Editing a minibinder against a Lactobacillaceae GTP pyrophosphokinase

The binder covered a surface of GTP pyrophosphokinase where a helix near the start of the chain lies beside several strands, presenting valine, leucine and isoleucine side chains bordered by polar ones. All structures and binding outcomes here were computed, not measured.

Target, possibly one domain of the enzyme: MICNYQADVYTVAENLLAQSDITLIRQKDSIKTPKASGYRSLHLVVSVPVFQAKGVKNTPVEIQLRTVGMDTWASLEHKLRYKTDVDADTVAHYAAQLHQYADEMDHMELGMQAIFHALSDQK

Starting 79-residue minibinder: GLVIDLIAQYDPNDPDNFLEVALAAVDEVFARVVEAVDELIRQKSHDGNLGYREEELKVIERRRREARMRIVVEFQRRN

The predicted pose of the binder on its target:
């Protein structure tokens, strides 16, 4: 089971940053400290080597690492915000409710992670 | 699953350099993410779950194609 849990996001990030020629430029942990909307993601800006005929060009790339639950919420919230027949004041009216749903998805994923770890320890 | 969004830097002084470099950067990052995921799988080797690796690689490959397409569209918009 690959990266289904919040801990796996951090492990993949650590494994990525341990690779040679990758340099961390910036990191923002919106999983630990969610954005005001409830949006959760691990943001990395990394430098990767790009090999061209002229030589190596170290190129900055922004990466967002998320669980399935974080991505599902972000995708659905995005679709709600860009619904063309709903104004921004109406979306803002429900902002606290949307934030609560993000928190519920986070709690559910952490609970399933804990169950996974408990079942793995039964070996 | 992981979701990866990539934003390559635009160089207005070299539009051809933008497209070539941006696409290569996307491909390099996705290759390095595959390596990071493979290391995670090895760390969990007691499960022997190679089937999940194949499904996650399909998701990663789809995200790579999407990132490349976004870069091509952005290049066309600017040129």
């Amino acid at each position: 089971m690959i990266c289904n849990y919040q801990a796996d996001v951090y492990t993949v990030a650590e494994n990525l940053l341990a690779q040679s020629d990758i340099t961390l430029i910036r990191q923002k942990d919106s999983i630990k400290t969610p954005k005001a909307s409830g949006y959760r993601s691990l943001h990395l800006v990394v430098s990767v080597p790009v090999f061209q005929a002229k030589g190596v060009k170290n190129t900055p790339v922004e990466i967002q690492l998320r669980t399935v639950g974080m991505d599902t919420w972000a995708s659905l919230e995005h679709k709600l915000r860009y619904k063309t027949d709903v104004d921004a004041d109406t979306v803002a009216h429900y902002a606290a409710q949307l934030h609560q749903y993000a928190d519920e998805m986070d709690h559910m994923e952490l609970g399933m992670q804990a169950i996974f770890h408990a079942l793995s320890d039964q070996k | 699953g992981l979701v990866i969004d990539l934003i390559a830097q635009y160089d207005p002084n070299d539009p051809d350099n933008f497209l070539e470099v941006a696409l290569a950067a996307v491909d390099e990052v996705f290759a390095r993410v595959v390596e990071a995921v493979d290391e995670l799988i090895r760390q969990k080797s007691h499960d022997g779950n190679l089937g999940y690796r194949e499904e996650e690689l399909k998701v990663i490959e789809r995200r790579r194609r999407e990132a490349r397409m976004r870069i091509v569209v952005e290049f066309q918009r600017r040129n």

The binder met this surface with its first strand and two helices. Each design was made from the best one so far, called the baseline, and compared with it. All edits were in the binder.

Design 1. Relative to the baseline, Val37→Leu was predicted to leave the association with the target essentially unaltered. Valine, in the first helix, had rested against target Ile2 and Val12, whereas leucine made no lasting contact. That small hydrophobic contact appeared dispensable. The baseline was kept.

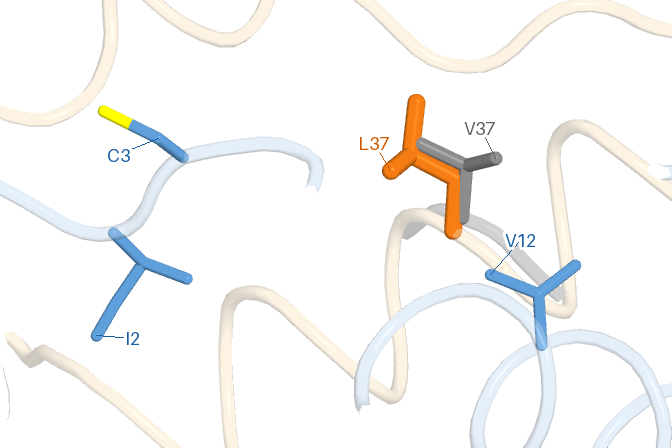
Val37→Leu with target Ile2, Cys3 and Val12, showing the old side chain in gray, the new one in orange and target residues in blue. Only one of the repeated predictions is pictured each time, with dashes for its possible hydrogen bonds; the text counts only contacts that most of the models share.

Design 2. Two changes were made to the binder: Gly1→Asn + Glu35→Gly. The predicted outcome for binding was no real change. The terminal glycine had only grazed the target, while asparagine lay against target Val68 and formed a backbone hydrogen bond with it. Position 35, in the first helix, merely brushed target Gln19 before and after. Neither edit was kept.

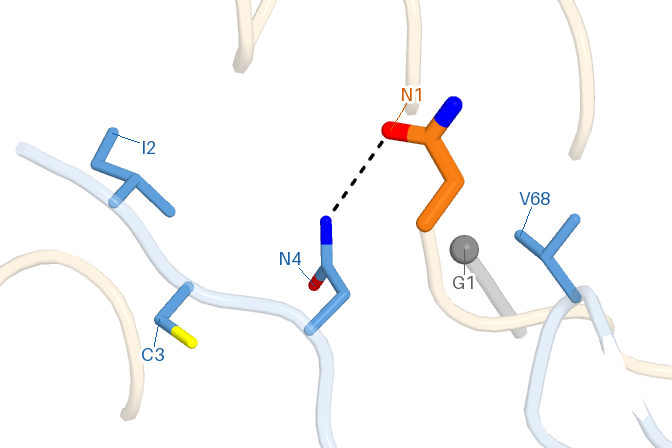
Gly1→Asn with target Ile2, Cys3, Asn4 and Val68.

Design 3. Per the model, Glu20→Lys + Val37→Leu probably left recognition of the target intact. Glu20, in the first helix, had hardly reached target Gln52, and lysine found no steady partner, which may explain why the charge reversal was tolerated. Leu37 again lost valine's contacts, and binder Tyr52 left target Met1. The baseline stayed.

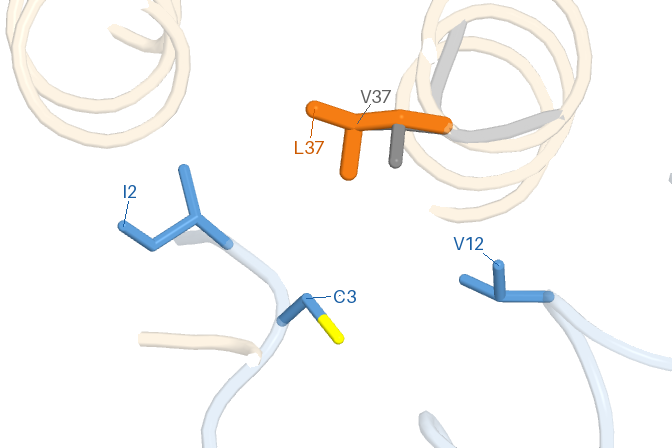
Val37→Leu with target Ile2, Cys3 and Val12.

Design 4. Change: Asp5→Lys + Arg32→Thr. Predicted effect on the binder's hold: far looser, with no reliable placement on the target. Arg32, in the first helix, had lain against target Gln19 and Ile22, with a backbone hydrogen bond to Gln19. Threonine may have been too short to replace it. On the strand, Asp5 had been near target Arg66, which could repel lysine. Either edit might have been responsible, and both were dropped.

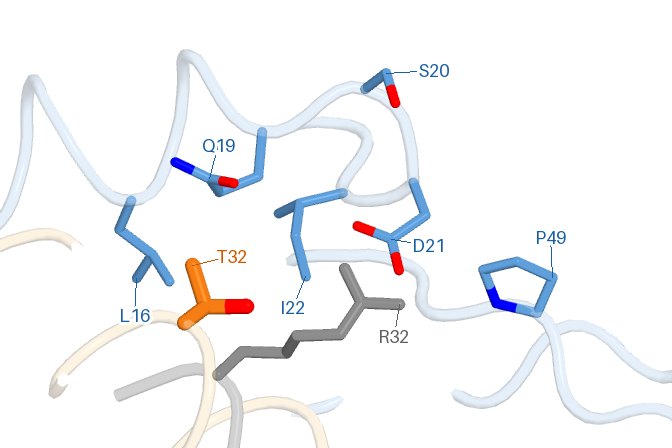
Arg32→Thr with target Leu16, Gln19, Asp21 and Ile22.

Design 5. Annotation for Ala36→Tyr + Tyr52→Met: predicted to be affinity-reducing. Ala36, in the first helix, had fitted against target Asn15 and Leu16, with a backbone hydrogen bond to Asn15. Tyrosine kept only the packing on Asn15, and binder Arg32 and Glu39 also lost contacts, suggesting crowding. In the second helix, methionine gave up Tyr52's contacts with target Met1 and Ile2. The pair was discarded.

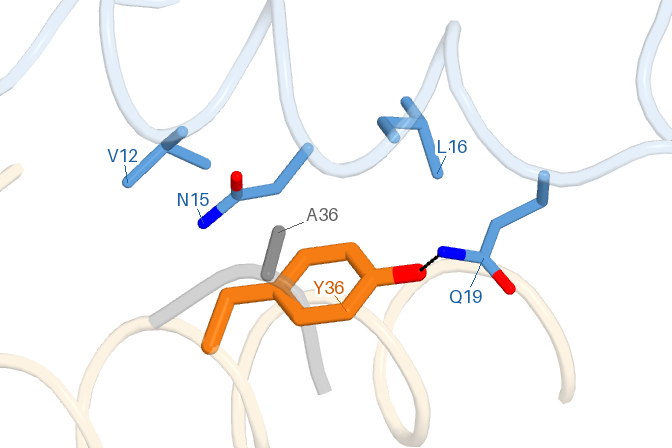
Ala36→Tyr with target Val12, Asn15, Leu16 and Gln19.

Design 6. Relative to the baseline, Ala25→Ser + Glu56→Leu was predicted to weaken the association greatly, and no dependable pose emerged. Ala25, in the first helix, had sat against target Thr59, and Glu56, in the second, against target Ile2. A hydroxyl may have been awkward in the close fit at 25, but the edits were not separated. Neither was kept.

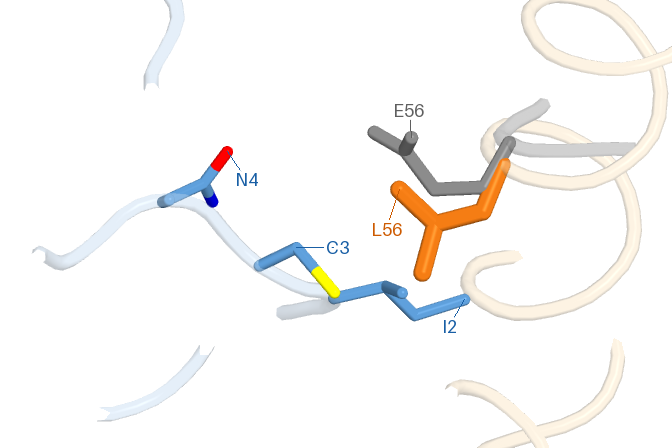
Glu56→Leu, laid onto the earlier design's pose, with target Ile2, Cys3 and Asn4.

Design 7. The binder received Ile7→Tyr + Gln9→Val. The predicted outcome for binding was an improvement. Ile7 had only skimmed the target's strand, whereas Tyr7 lay against target Gln64 and made a backbone hydrogen bond with Glu62. In the following loop, valine kept glutamine's contact with target Pro60 and added Val61. Together they seemed to seat the two strands more closely. This became the baseline.

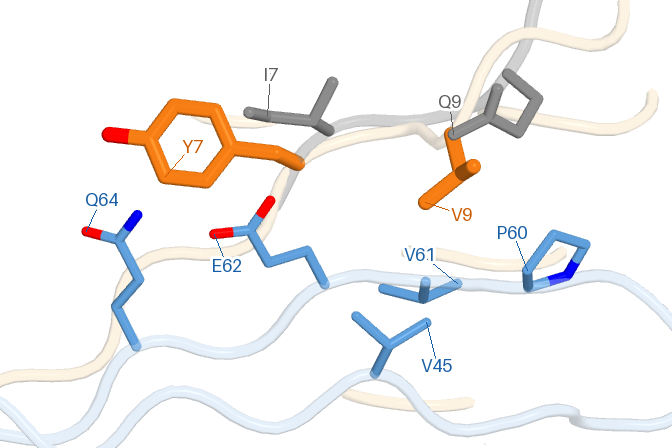
Ile7→Tyr + Gln9→Val with target Pro60, Val61, Glu62 and Gln64.

Design 8. Per the model, Leu2→Asp + Ala25→Tyr probably impaired recognition severely, leaving the binder without a credible pose. Leu2, on the strand, had covered target Val9 and Val12, a hydrophobic patch unlikely to suit a carboxylate. Tyrosine may also have been too large for alanine's place against target Thr59. The baseline was retained.

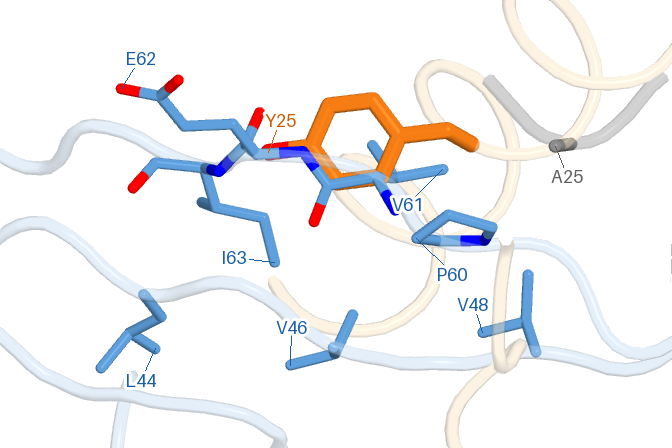
Ala25→Tyr, laid onto the earlier design's pose, with target Val46, Val48, Val61 and Ile63.

Design 9. Change: Glu28→Phe. Predicted effect on the binder's hold: tighter. Glutamate, in the first helix, had touched target Val48. Phenylalanine kept that contact and extended to target Pro49 and Asp21. The ring probably covered the nonpolar valine and proline better, and it removed a negative charge from the vicinity of Asp21. The edit was carried forward.

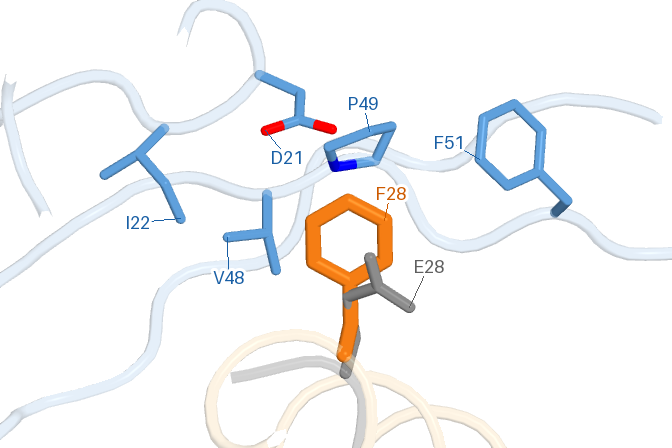
Glu28→Phe with target Asp21, Ile22, Val48, Pro49 and Phe51.

Design 10. Annotation for Tyr7→Ile + Val9→Arg: predicted to be strongly affinity-reducing. Ile7 kept the backbone hydrogen bond with target Glu62 but lost the packing on Gln64. Arg9 formed a salt bridge with Glu62 while giving up target Pro60 and Val61. The binder's first two residues also lost their backbone bonds to target Cys3. The new charge pair apparently could not offset these losses, and the baseline stood.

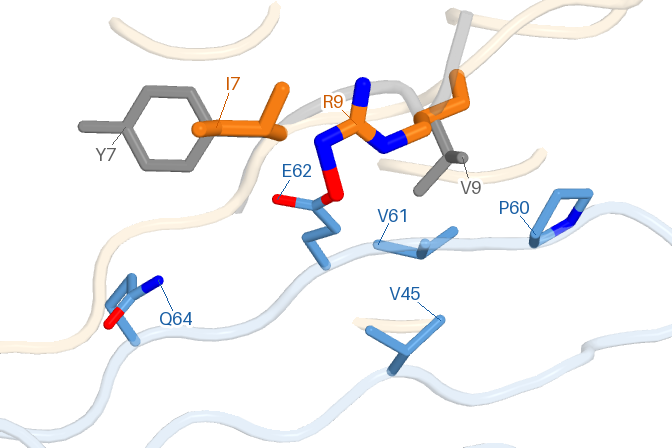
Tyr7→Ile + Val9→Arg with target Pro60, Val61, Glu62 and Gln64.

Design 11. Relative to the baseline, Asn17→His + Phe28→Trp was predicted to make little difference to the association. Loop residue Asn17 had just grazed target Lys57, and histidine made no regular contact. Tryptophan preserved phenylalanine's contacts, reached target Phe51 and hydrogen-bonded to Asp21. The site seemed to have room for a larger ring, but the pair brought no gain and was not adopted.

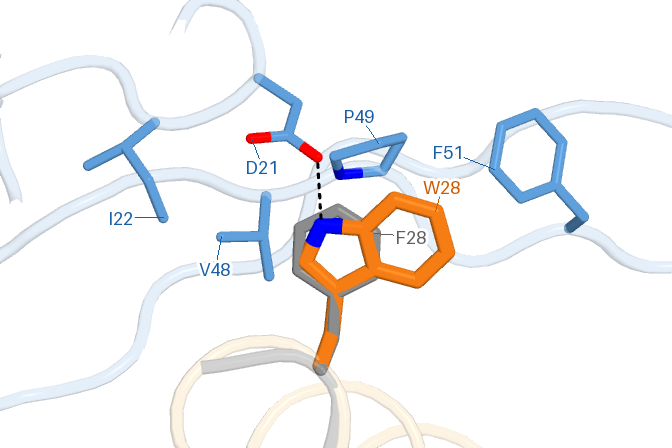
Phe28→Trp with target Asp21, Val48, Pro49 and Phe51.

Design 12. Two changes were made: Glu39→Leu + Glu56→Asp. The predicted outcome for binding was a decline. Leucine, in the first helix, lay against target Asn15 as glutamate had. Glu56 had touched target Met1 and Cys3 and hydrogen-bonded to the backbone of Ile2 and Cys3, while the shorter aspartate touched only Met1. The lost reach was a plausible cause, though Leu39 could also have contributed. Both edits were dropped.

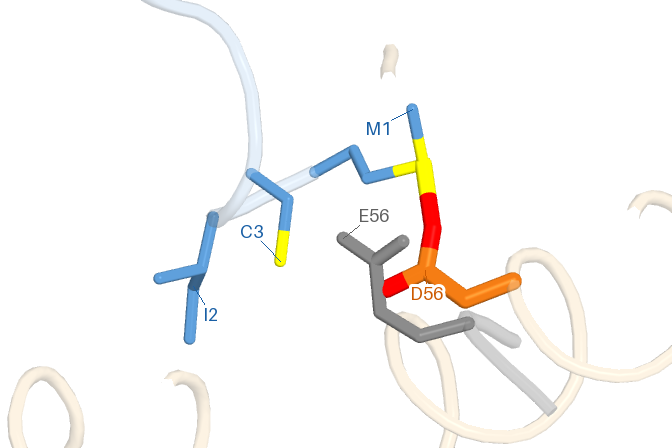
Glu56→Asp with target Met1, Ile2 and Cys3.

Design 13. Per the model, Val33→Tyr + Glu56→Gln probably enhanced recognition of the target. In the first helix, Val33 had touched target Leu16, whereas tyrosine reached Val12 and Leu65, plausibly filling hydrophobic space between the target's helix and strand. Gln56 lost glutamate's hydrogen bonds and only brushed target Asn4, so those bonds were not essential in this combination. The binder's first two residues traded backbone bonds with target Cys3 for bonds with Val68 and Asn4. The pair entered the baseline together.

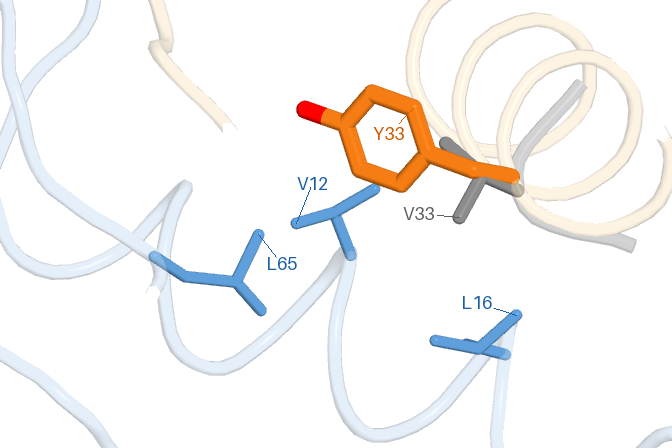
Val33→Tyr with target Val12, Leu16 and Leu65.

Design 14. Change: Tyr33→Arg + Tyr52→Ile. Predicted effect on the binder's hold: much looser, with no convincing pose. Arginine put a charge where a ring had met target Val12 and Leu65, probably a poor match. Isoleucine could not supply Tyr52's hydrogen bond to target Asn4 and may have lost its packing on Ile2 and Asn4. Both tyrosines were retained.

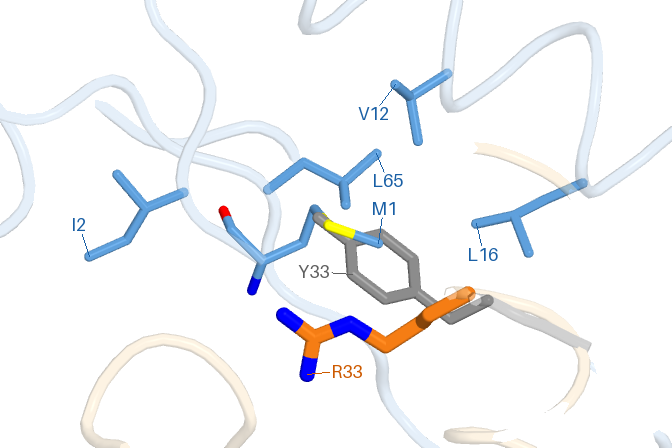
Tyr33→Arg with target Val12, Leu16 and Leu65.

Design 15. Annotation for Tyr7→Trp: predicted to be affinity-reducing. Tryptophan kept the backbone bond with target Glu62 and the packing on Gln64, and added packing on Glu62 and a hydrogen bond to Gln64. Binder Leu2 lost its backbone bond to target Asn4. The larger ring may have shifted the strand, but the contacts did not clearly explain the decline. Tyr7 stayed.

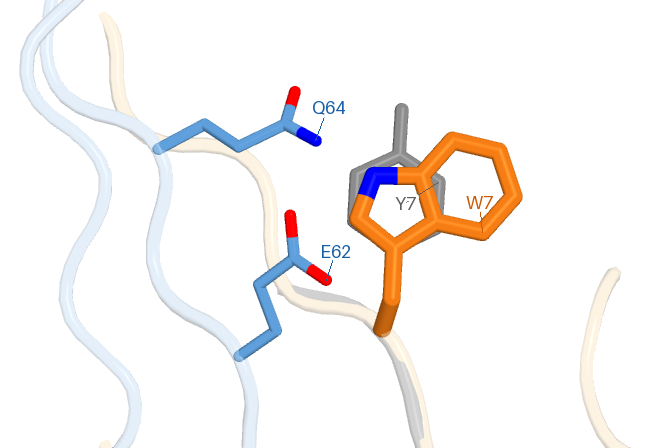
Tyr7→Trp with target Glu62 and Gln64.

Design 16. Relative to the baseline, Glu39→His was predicted to leave the association about the same. Histidine lay against target Asn15 as glutamate had and added a hydrogen bond to it. At this probably exposed edge, such a bond may only have replaced one to water. The baseline was unchanged.

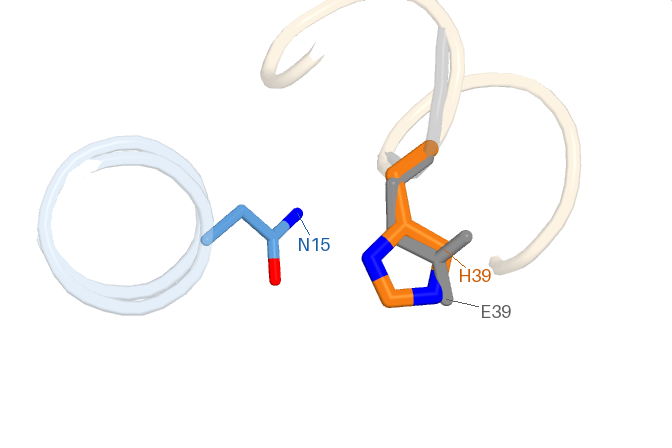
Glu39→His with target Asn15.

Design 17. The binder received Ala25→Val + Ala36→His. The predicted outcome for binding was a steep decline, with no trustworthy pose. Both alanines had sat close against the target, Ala25 on Thr59 and Ala36 on Asn15 and Leu16. Larger side chains at either site could have held the helix off the surface. Neither edit was kept.

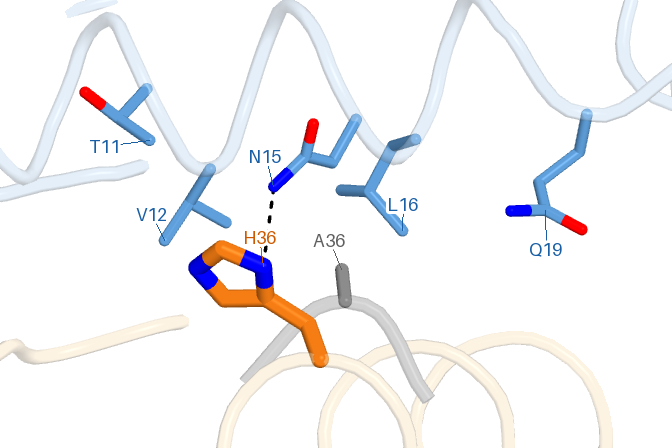
Ala36→His with target Val12, Asn15, Leu16 and Gln19.

Design 18. Per the model, Tyr7→Phe probably left recognition intact. Phenylalanine preserved the backbone bond with target Glu62 and the packing on Gln64, and also leaned on Glu62. The hydroxyl therefore appeared unnecessary, and a single six-membered ring seemed to fit better than tryptophan. The baseline kept tyrosine.

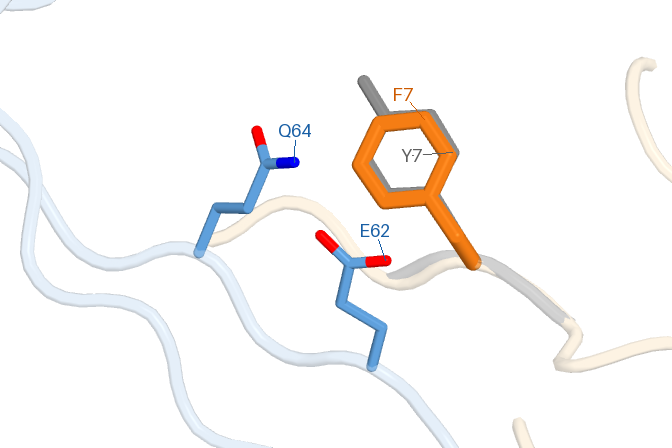
Tyr7→Phe with target Glu62 and Gln64.

Design 19. Change: Leu2→Ala + Val21→Met. Predicted effect on the binder's hold: looser. Leu2 had touched target Asn4, Asp8, Val9 and Val12, while alanine reached only Val9 and lost the backbone bond to Asn4. In the first helix, methionine kept Val21's contact with target Lys57 but exchanged Val50 and Thr59 for Gln52. Both edits gave up hydrophobic packing, a likely cause of the decline, and were discarded.

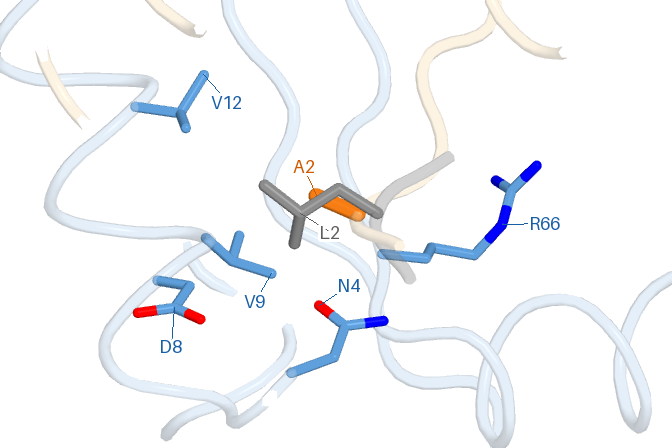
Leu2→Ala with target Asn4, Asp8, Val9 and Val12.

The best overall was design 13, carrying Ile7→Tyr + Gln9→Val + Glu28→Phe + Val33→Tyr + Glu56→Gln. It was predicted to bind far better than the start, with a confidently modelled interface.

Final sequence: GLVIDLYAVYDPNDPDNFLEVALAAVDFVFARYVEAVDELIRQKSHDGNLGYREEQLKVIERRRREARMRIVVEFQRRN

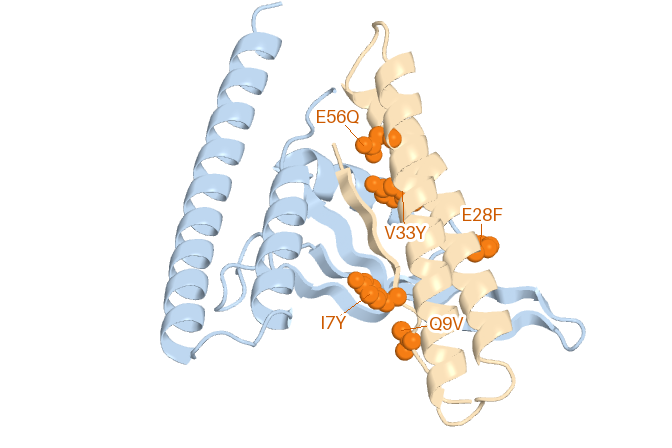
The final complex, with the target in pale blue, the binder in pale orange and side chains that differ from the start as orange spheres.

The predictions favored a binder strand paired with the target's, with binder residues 3, 5 and 7 making backbone bonds to target Arg66, Gln64 and Glu62. Along it they favored leucine at 2 over target Val9 and Val12, tyrosine or phenylalanine at 7, and valine at 9 against target Pro60 and Val61. Binder Ile4, Leu6 and Val29 covered the target's hydrophobic strand residues but were never varied.

In the first helix, the predictions favored aromatic rings at 28, over target Val48 and Pro49, and at 33, against target Val12 and Leu65. Only the gain from Phe28 was isolated. They also supported keeping Ala25 and Ala36 small, and retaining Val21, Arg32, Tyr52 and Asp5, which in the final model paired with target Arg66. The evidence for these came from paired edits. Positions 1, 17, 20, 35, 37 and 39 tolerated at least one substitution.

The predictions argued against tryptophan at 7 and, less directly, against charges at 2, 9 or 33 and extra bulk at 25 or 36. Added hydrogen bonds or salt bridges did not reliably help. What the predictions favored most was well-fitted nonpolar packing beside an intact strand pairing.